# Fitting a minibinder to a PadR domain

The starting design is a 94-residue minibinder that rests three helices and a short strand against its target, a transcription regulator PadR N-terminal domain-containing protein from unclassified Chloroflexota. Every structure and binding outcome here is computed, not measured.

Target sequence: MTSVYDKDTGEELISPRSFPKLYDKVTRLHKDYLRTLGALPRSWHNYHEWTSQCQAMGIKTHHGTPPERLSPTMIYGVFECRGYIEVRKEEKTNLNLYRLTDKGKGYLDGLLSQD

Starting design: GEDSVDPVIAVLESFEDAILKAVAALDDDDDEEEIDEAEELEAEIDEDAFASLTKAERFLIFAAFYLLRKQKKSGEPINLEKVIKKLKKVTVKP

Predicted starting complex, target first:
Amino acid sequence: MTSVYDKDTGEELISPRSFPKLYDKVTRLHKDYLRTLGALPRSWHNYHEWTSQCQAMGIKTHHGTPPERLSPTMIYGVFECRGYIEVRKEEKTNLNLYRLTDKGKGYLDGLLSQD
Amino acid sequence: GEDSVDPVIAVLESFEDAILKAVAALDDDDDEEEIDEAEELEAEIDEDAFASLTKAERFLIFAAFYLLRKQKKSGEPINLEKVIKKLKKVTVKP
């Protein structure tokens, strides 16, 4: 459980409940984006592979356009912080690779059973 | 781990406009439409910049969002420089 403290006083500045998640809610659109990663093989994928999969699956942004980008606040502030994805740095490029976790797979499977 | 905030500050300063617009767009953090709108604004933040950060550094970015949202809720002007000054004084405990 991660906390942010004042170095001098030890006072807790940000509670663990509000951190590390950027949002307390996983929106329907967030679920769509996560499903696209879940549609790829359970291996490591770069940002472009994930974005391309979103396009191939017909995902639309909030404004109804094909996604040209994935929001980093969604990737890290919604998915990584909840343990739905894991992130590894590719040493040669210093860019991140992404992979759906067992927890993320379980979350997505739970969504299908709701319909 | 290492507690350098310099990479975090660089990201916050480089994308200040996108961050402030996103914070301004979100009044209710349980409202899906506001969250999705804020994230559309946040999509202007370069993923490559986030890719260079460690997990602890990314947590500090989210701490900055939290502090900015706290300013907004209290009626203060949203001021990234004040948040950066606070971030220079913190430690992250895993």

The binder's acidic helix 2 lies along target Tyr23, Thr27, His30 and His62. Helices 3 and 4 bring phenylalanines to the surface around target Leu22, Pro72 and Tyr76, and the strand pairs with target Ser3 and Tyr5.

Each mutant is made from, and compared with, the best design so far, called the template. Residues belong to the binder unless marked as the target's.

## 1. Glu37Asp and Glu40Asp

Do Glu37Asp and Glu40Asp strengthen or weaken the complex?

Result: They are predicted to weaken it. Both helix 2 acids become shorter. Asp37 hydrogen-bonds to target His62 and Asp40 to target His63, but Glu40's bond to the target His62 backbone disappears. Reach may matter here as well as charge.

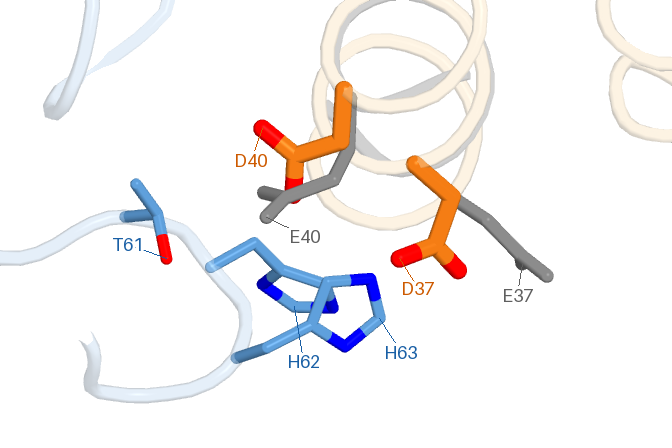
Glu37Asp and Glu40Asp, with old side chains gray, new ones orange, and target Thr61, His62 and His63 blue. Throughout, dashed lines are the polar contacts of just the one model drawn; the description keeps to bonds found in a majority of the models.

## 2. Ser52Asp and Lys93Arg

Would Ser52Asp and Lys93Arg be expected to raise or lower binding?

Result: Raise it, the prediction says. In helix 3, Asp52 forms a salt bridge with target Lys89, which serine only grazed, and nearby Glu47 and Asp48 gain hydrogen bonds to target Asn96. Arg93 keeps lysine's strand contacts. Neither replacement can take sole credit, and both enter the template.

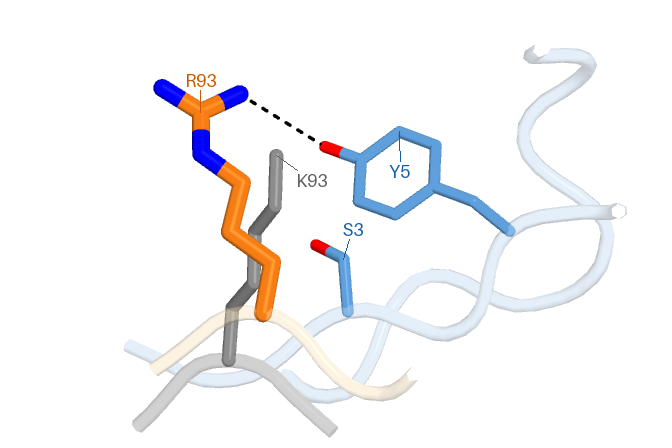
Lys93Arg beside target Ser3 and Tyr5.

## 3. Phe50Trp and Tyr66Asp

Do Phe50Trp and Tyr66Asp affect binding?

Result: They seem to: predicted binding weakens. The larger ring in helix 3 still meets target Pro72 and Tyr76 but leaves target Thr73. In helix 4, Asp66 gives up tyrosine's contacts with target Ile14 and Phe19, nonpolar partners that offer a carboxylate little.

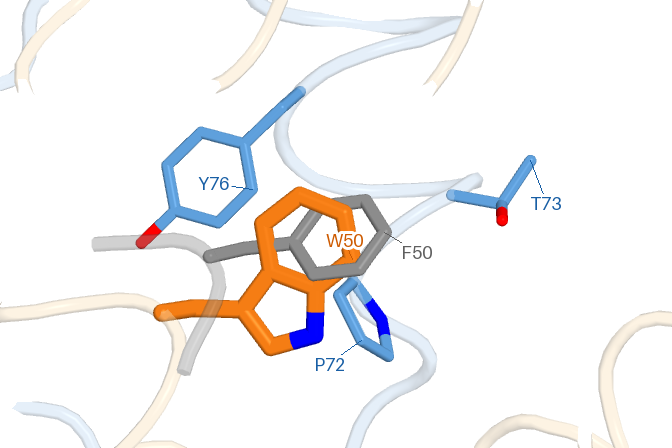
Phe50Trp with target Pro72, Thr73 and Tyr76.

## 4. Ile45Trp and Glu47Tyr

Is the complex stronger or weaker with Ile45Trp and Glu47Tyr?

Result: Much weaker, as modelled. Loop residue 45 trades its fit against target Pro72 for a backbone hydrogen bond to target Arg69. In helix 3, residue 47 still touches target Tyr47 but loses its hydrogen bonds to target Asn96 and Tyr98. Either ring may be too bulky.

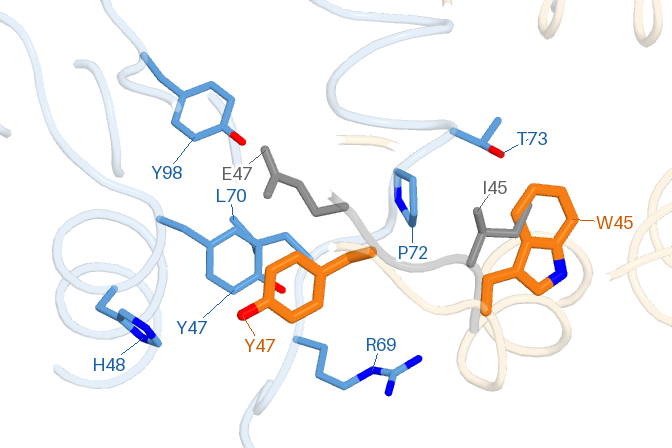
Ile45Trp and Glu47Tyr among target Tyr47, Arg69, Pro72 and Tyr98.

## 5. Phe65Ile and Thr91Met

Should Phe65Ile and Thr91Met raise or lower binding?

Result: They are expected to lower it. Ile65 in helix 4 keeps target Leu22 but no longer reaches target Thr73. Met91 preserves the strand's backbone pairing with target Tyr5 yet loses the packing against it. A branched residue like threonine may suit the strand better.

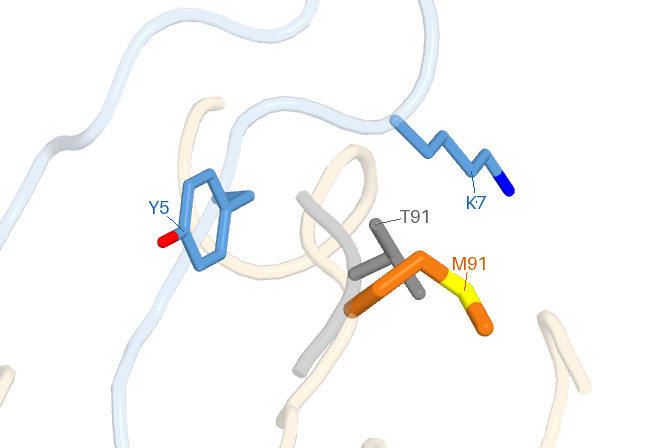
Thr91Met beside target Tyr5 and Lys7.

## 6. Ile35Thr and Arg58Tyr

Does binding change with Ile35Thr and Arg58Tyr?

Result: Apparently so: computed binding falls sharply. Residue 35 in helix 2 leaves target Tyr23 and Thr27 for target Leu22. Tyr58 in helix 4 lies against target Pro72 and Tyr76 but cannot reproduce arginine's salt bridge to target Glu80. The whole binder shifts, suggesting that an anchor is lost.

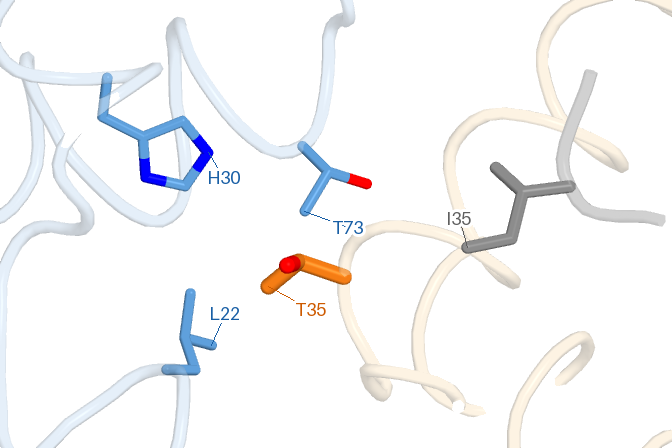
Ile35Thr near target Leu22, His30 and Thr73, with the old binder laid onto the new pose.

## 7. Asp46Pro and Phe59Arg

Do Asp46Pro and Phe59Arg strengthen or weaken the complex?

Result: They weaken the modelled complex. Loop residue 46 stays at the fringe. In helix 4, residue 59 exchanges target Thr2, Val4 and Pro20 for target Phe19. Elsewhere, Glu32 loses its salt bridge to target Lys25. The contacts do not single out a cause.

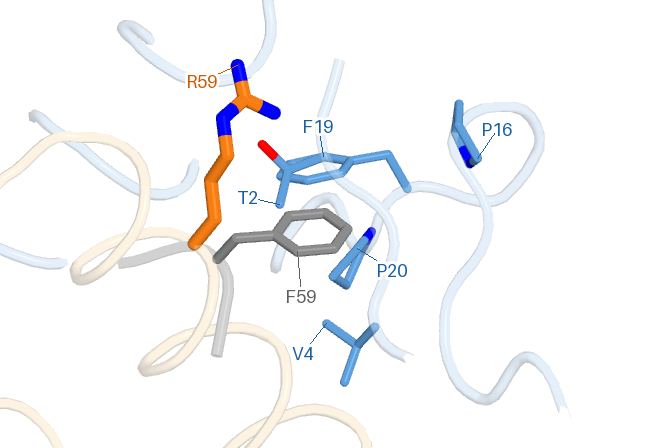
Phe59Arg with target Thr2, Val4, Phe19 and Pro20.

## 8. Ala43Gln and Ile45Phe

Would Ala43Gln and Ile45Phe raise or lower binding?

Result: A large drop is predicted. Alanine in helix 2 nestles against target Ser71, whereas glutamine merely brushes target Arg69. Phe45 still meets target Pro72. This mutant and mutant 4 both put a ring at 45, hinting at limited room, though neither isolates that change.

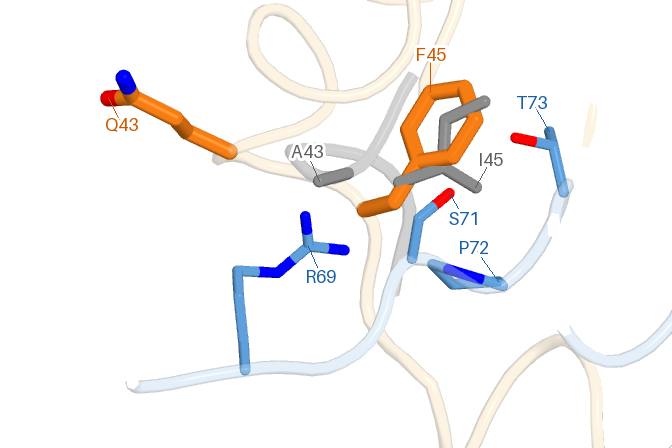
Ala43Gln and Ile45Phe near target Arg69, Ser71 and Pro72.

## 9. Glu42Val and Ala51Leu

Do Glu42Val and Ala51Leu make a difference?

Result: They seem to: modelled binding weakens. Val42 in helix 2 still touches target Thr73, but its side chain cannot make glutamate's hydrogen bonds to target Tyr23 and Thr73. Leu51 in helix 3 stays as peripheral as alanine, so it probably offers little compensation.

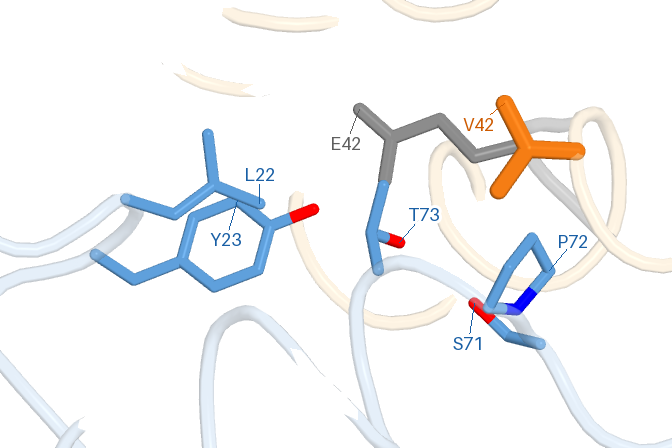
Glu42Val with target Tyr23, Ser71 and Thr73.

## 10. Asp36Asn and Glu39Asp

Do Asp36Asn and Glu39Asp tighten or loosen the complex?

Result: They are predicted to loosen it. In helix 2, Asn36 keeps aspartate's contacts with target Thr27, Leu29 and His62, without the charge. The shorter Asp39 hydrogen-bonds to target His30 and touches target Ser71, but loses target Met74. Lost charge or lost reach could be responsible.

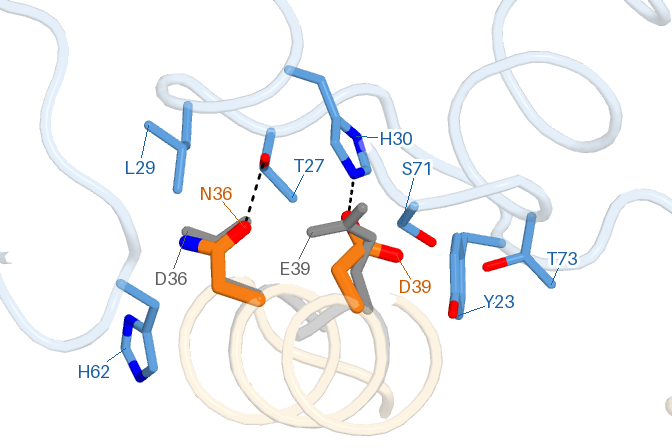
Asp36Asn and Glu39Asp among target Thr27, His30, His62 and Ser71.

## 11. Glu33Gln and Lys89Arg

Would Glu33Gln and Lys89Arg raise or lower binding?

Result: Neither; predicted binding stays about level. Residue 33 in helix 2 touches target His62 either way. Arg89 in helix 5 keeps its backbone pairing with target Lys7 and adds salt bridges to target Asp6 and Asp8, which may be worth little in competition with water. The template stands.

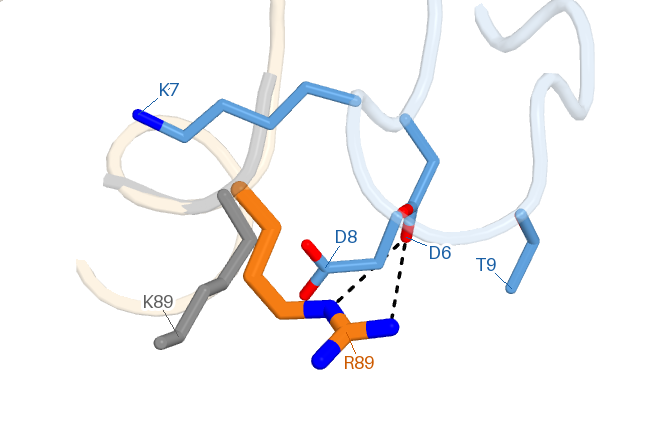
Lys89Arg beside target Asp6, Lys7 and Asp8.

## 12. Tyr66Ile and Leu67Ile

Do Tyr66Ile and Leu67Ile affect binding?

Result: Not appreciably, in the prediction. In helix 4, Ile66 loses tyrosine's contacts with target Ile14 and Phe19, while residue 67 has no lasting target contact in either form. The tyrosine ring looks dispensable, so its loss alone probably does not explain mutant 3.

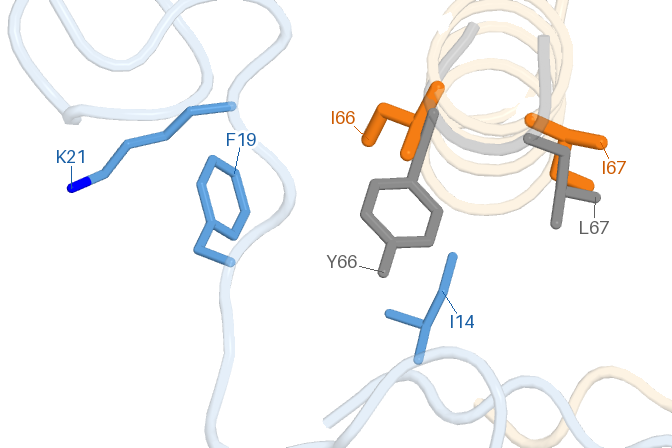
Tyr66Ile and Leu67Ile with target Ile14, Phe19 and Lys21.

## 13. Glu37Ser and Phe62Pro

Do Glu37Ser and Phe62Pro strengthen or weaken the complex?

Result: They greatly weaken the computed complex. Ser37 loses glutamate's hydrogen bond to target His63. Pro62 keeps target Leu22 and Gly77 and gains target Cys81, but loses target Tyr76. Lacking a backbone amide hydrogen, proline may also distort helix 4.

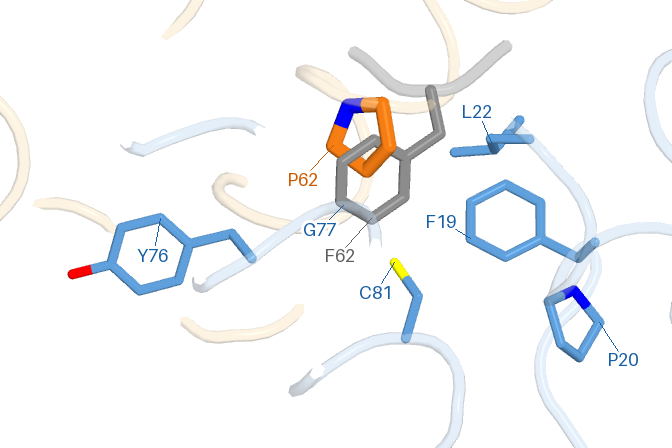
Phe62Pro among target Leu22, Tyr76, Gly77 and Cys81.

## 14. Asp52Ser and Phe59Tyr

Should binding rise or fall with Asp52Ser and Phe59Tyr?

Result: Neither; little change is expected. Restoring Ser52 removes the salt bridge to target Lys89, while Tyr59 keeps target Thr2 and Pro20 but loses target Val4. The bridge may matter less than mutant 2 suggests, or tyrosine may compensate. The template keeps Asp52.

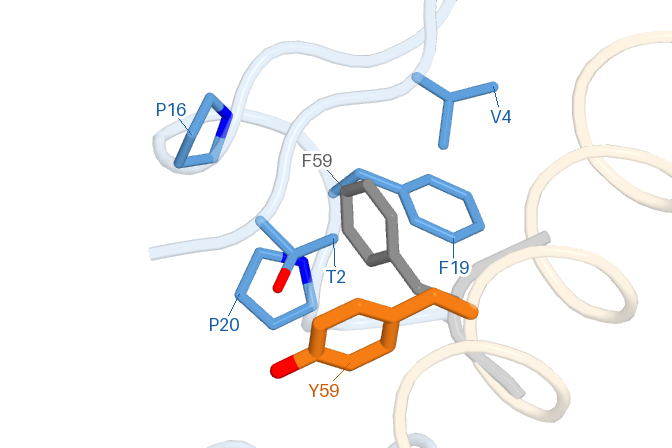
Phe59Tyr near target Thr2, Val4 and Pro20.

## 15. Arg69Lys and Arg93Met

Do Arg69Lys and Arg93Met alter binding?

Result: They appear to: predicted binding declines. Lys69 in helix 4 retains the hydrogen bond to the target Leu22 backbone but loses target Tyr23, whose ring may prefer arginine's flat guanidinium group. Met93 keeps the strand contacts, though its loss of charge could also count.

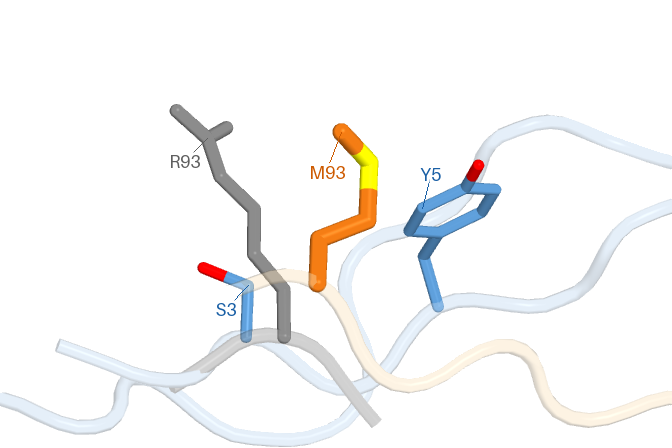
Arg93Met beside target Ser3 and Tyr5.

## 16. Ala43Tyr and Phe59Val

Is the complex stronger or weaker with Ala43Tyr and Phe59Val?

Result: About the same, as modelled. Tyr43 keeps target Ser71, adds target Arg69 and Leu70, and hydrogen-bonds to target Tyr33. The smaller Val59 retains only target Thr2. Gains and losses may cancel, and position 43 can apparently accept a large side chain.

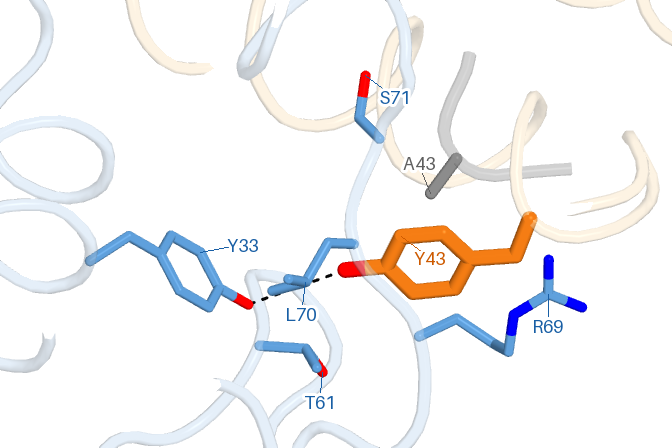
Ala43Tyr with target Tyr33, Arg69, Leu70 and Ser71.

## 17. Asp46Pro and Phe65Leu

Would Asp46Pro and Phe65Leu raise or lower binding?

Result: Neither; computed binding is essentially unchanged. Residue 46 only skims target Pro72, as before. Leu65 keeps target Leu22 and loses target Thr73, just as isoleucine does, so that loss alone is unlikely to explain mutant 5.

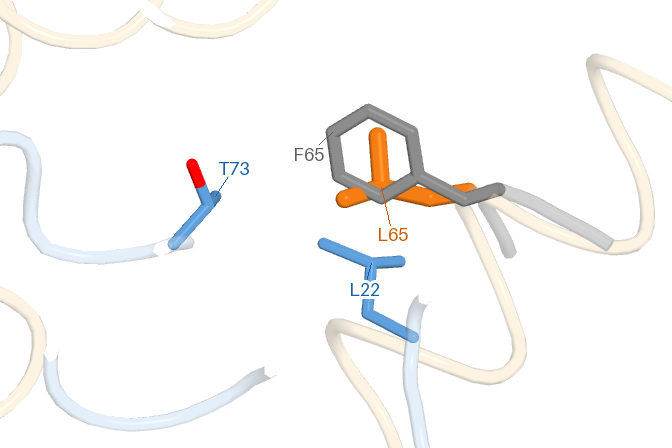
Phe65Leu beside target Leu22 and Thr73.

## 18. Glu42Tyr and Phe59Arg

Do Glu42Tyr and Phe59Arg affect binding?

Result: They seem to: predicted binding improves. Tyr42 rests on target Thr73 without glutamate's hydrogen bonds, while Glu39 picks up a bond to target Tyr23 and Asp29 pairs backbones with target Asp24. Arg59 again swaps phenylalanine's partners for target Phe19. Since Phe59Arg also occurs in the unfavorable mutant 7, the accompanying replacement appears to matter. Both enter the template.

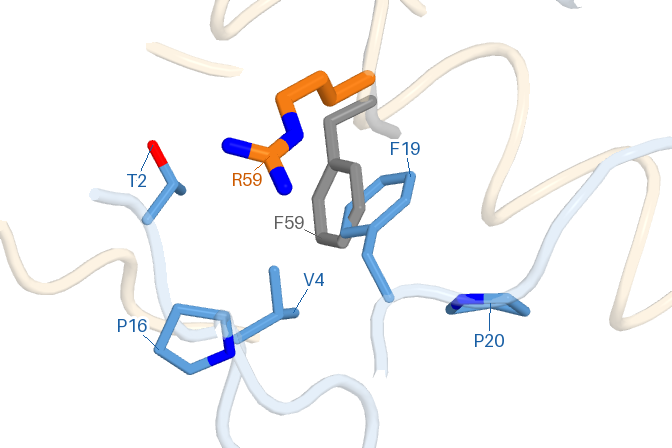
Phe59Arg among target Thr2, Val4, Phe19 and Pro20.

## 19. Phe62Tyr and Pro94Val

Do Phe62Tyr and Pro94Val strengthen or weaken the complex?

Result: They are predicted to do neither. Tyr62 hydrogen-bonds to the backbone of target Tyr76 and Gly77 but gives up packing against target Phe19, Thr73, Tyr76 and Cys81, perhaps an even trade. Terminal residue 94 stays marginal, near target Met1. Neither replacement is kept.

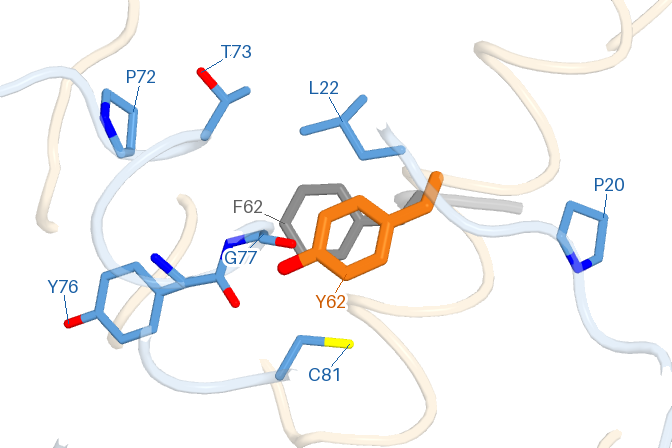
Phe62Tyr with target Leu22, Tyr76, Gly77 and Cys81.

## What the target asks of a binder

The best design is mutant 18, which differs from the start by Glu42Tyr, Ser52Asp, Phe59Arg and Lys93Arg. It is predicted to bind better than the starting design, and its interface is modelled with confidence.

Final design: GEDSVDPVIAVLESFEDAILKAVAALDDDDDEEEIDEAEELYAEIDEDAFADLTKAERRLIFAAFYLLRKQKKSGEPINLEKVIKKLKKVTVRP

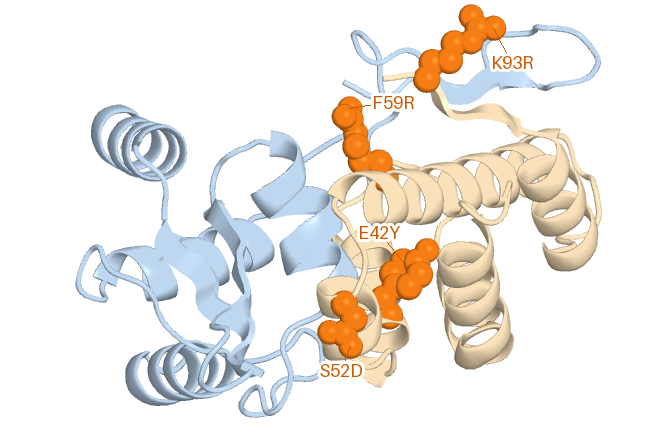
The final complex, target pale blue and binder pale orange, with side chains that differ from the start as orange spheres.

Because the replacements come in pairs, preferences at single positions are inferences. Along helix 2, the predictions favor nonpolar Ile35 against target Tyr23, aspartate at 36 for target Thr27, and long glutamates at 37, 39 and 40 to reach target His30, His62 and His63. They also favor Tyr42 on target Thr73 in combination with Arg59 on target Phe19.

At the center, they favor Ile45 and Phe50 against target Pro72, an aromatic ring at 62 over target Leu22 and Gly77, and phenylalanine or leucine at 65. Charged residues border this patch: Glu47 bonds to target Asn96 and Tyr98, Arg58 to target Glu80, and Arg69 to the target Leu22 backbone. The strand pairs with the target's backbone through Thr91 and Arg93, the latter favored together with Asp52.

Positions 46, 59 and 66 appear more tolerant, and extra salt bridges do not guarantee a predicted gain. Shortening the helix 2 glutamates looks unfavorable. The changes most worth avoiding are those that accompany the largest predicted losses, particularly rings at 45 or 47, removal of Ile35 together with Arg58, and proline at 62.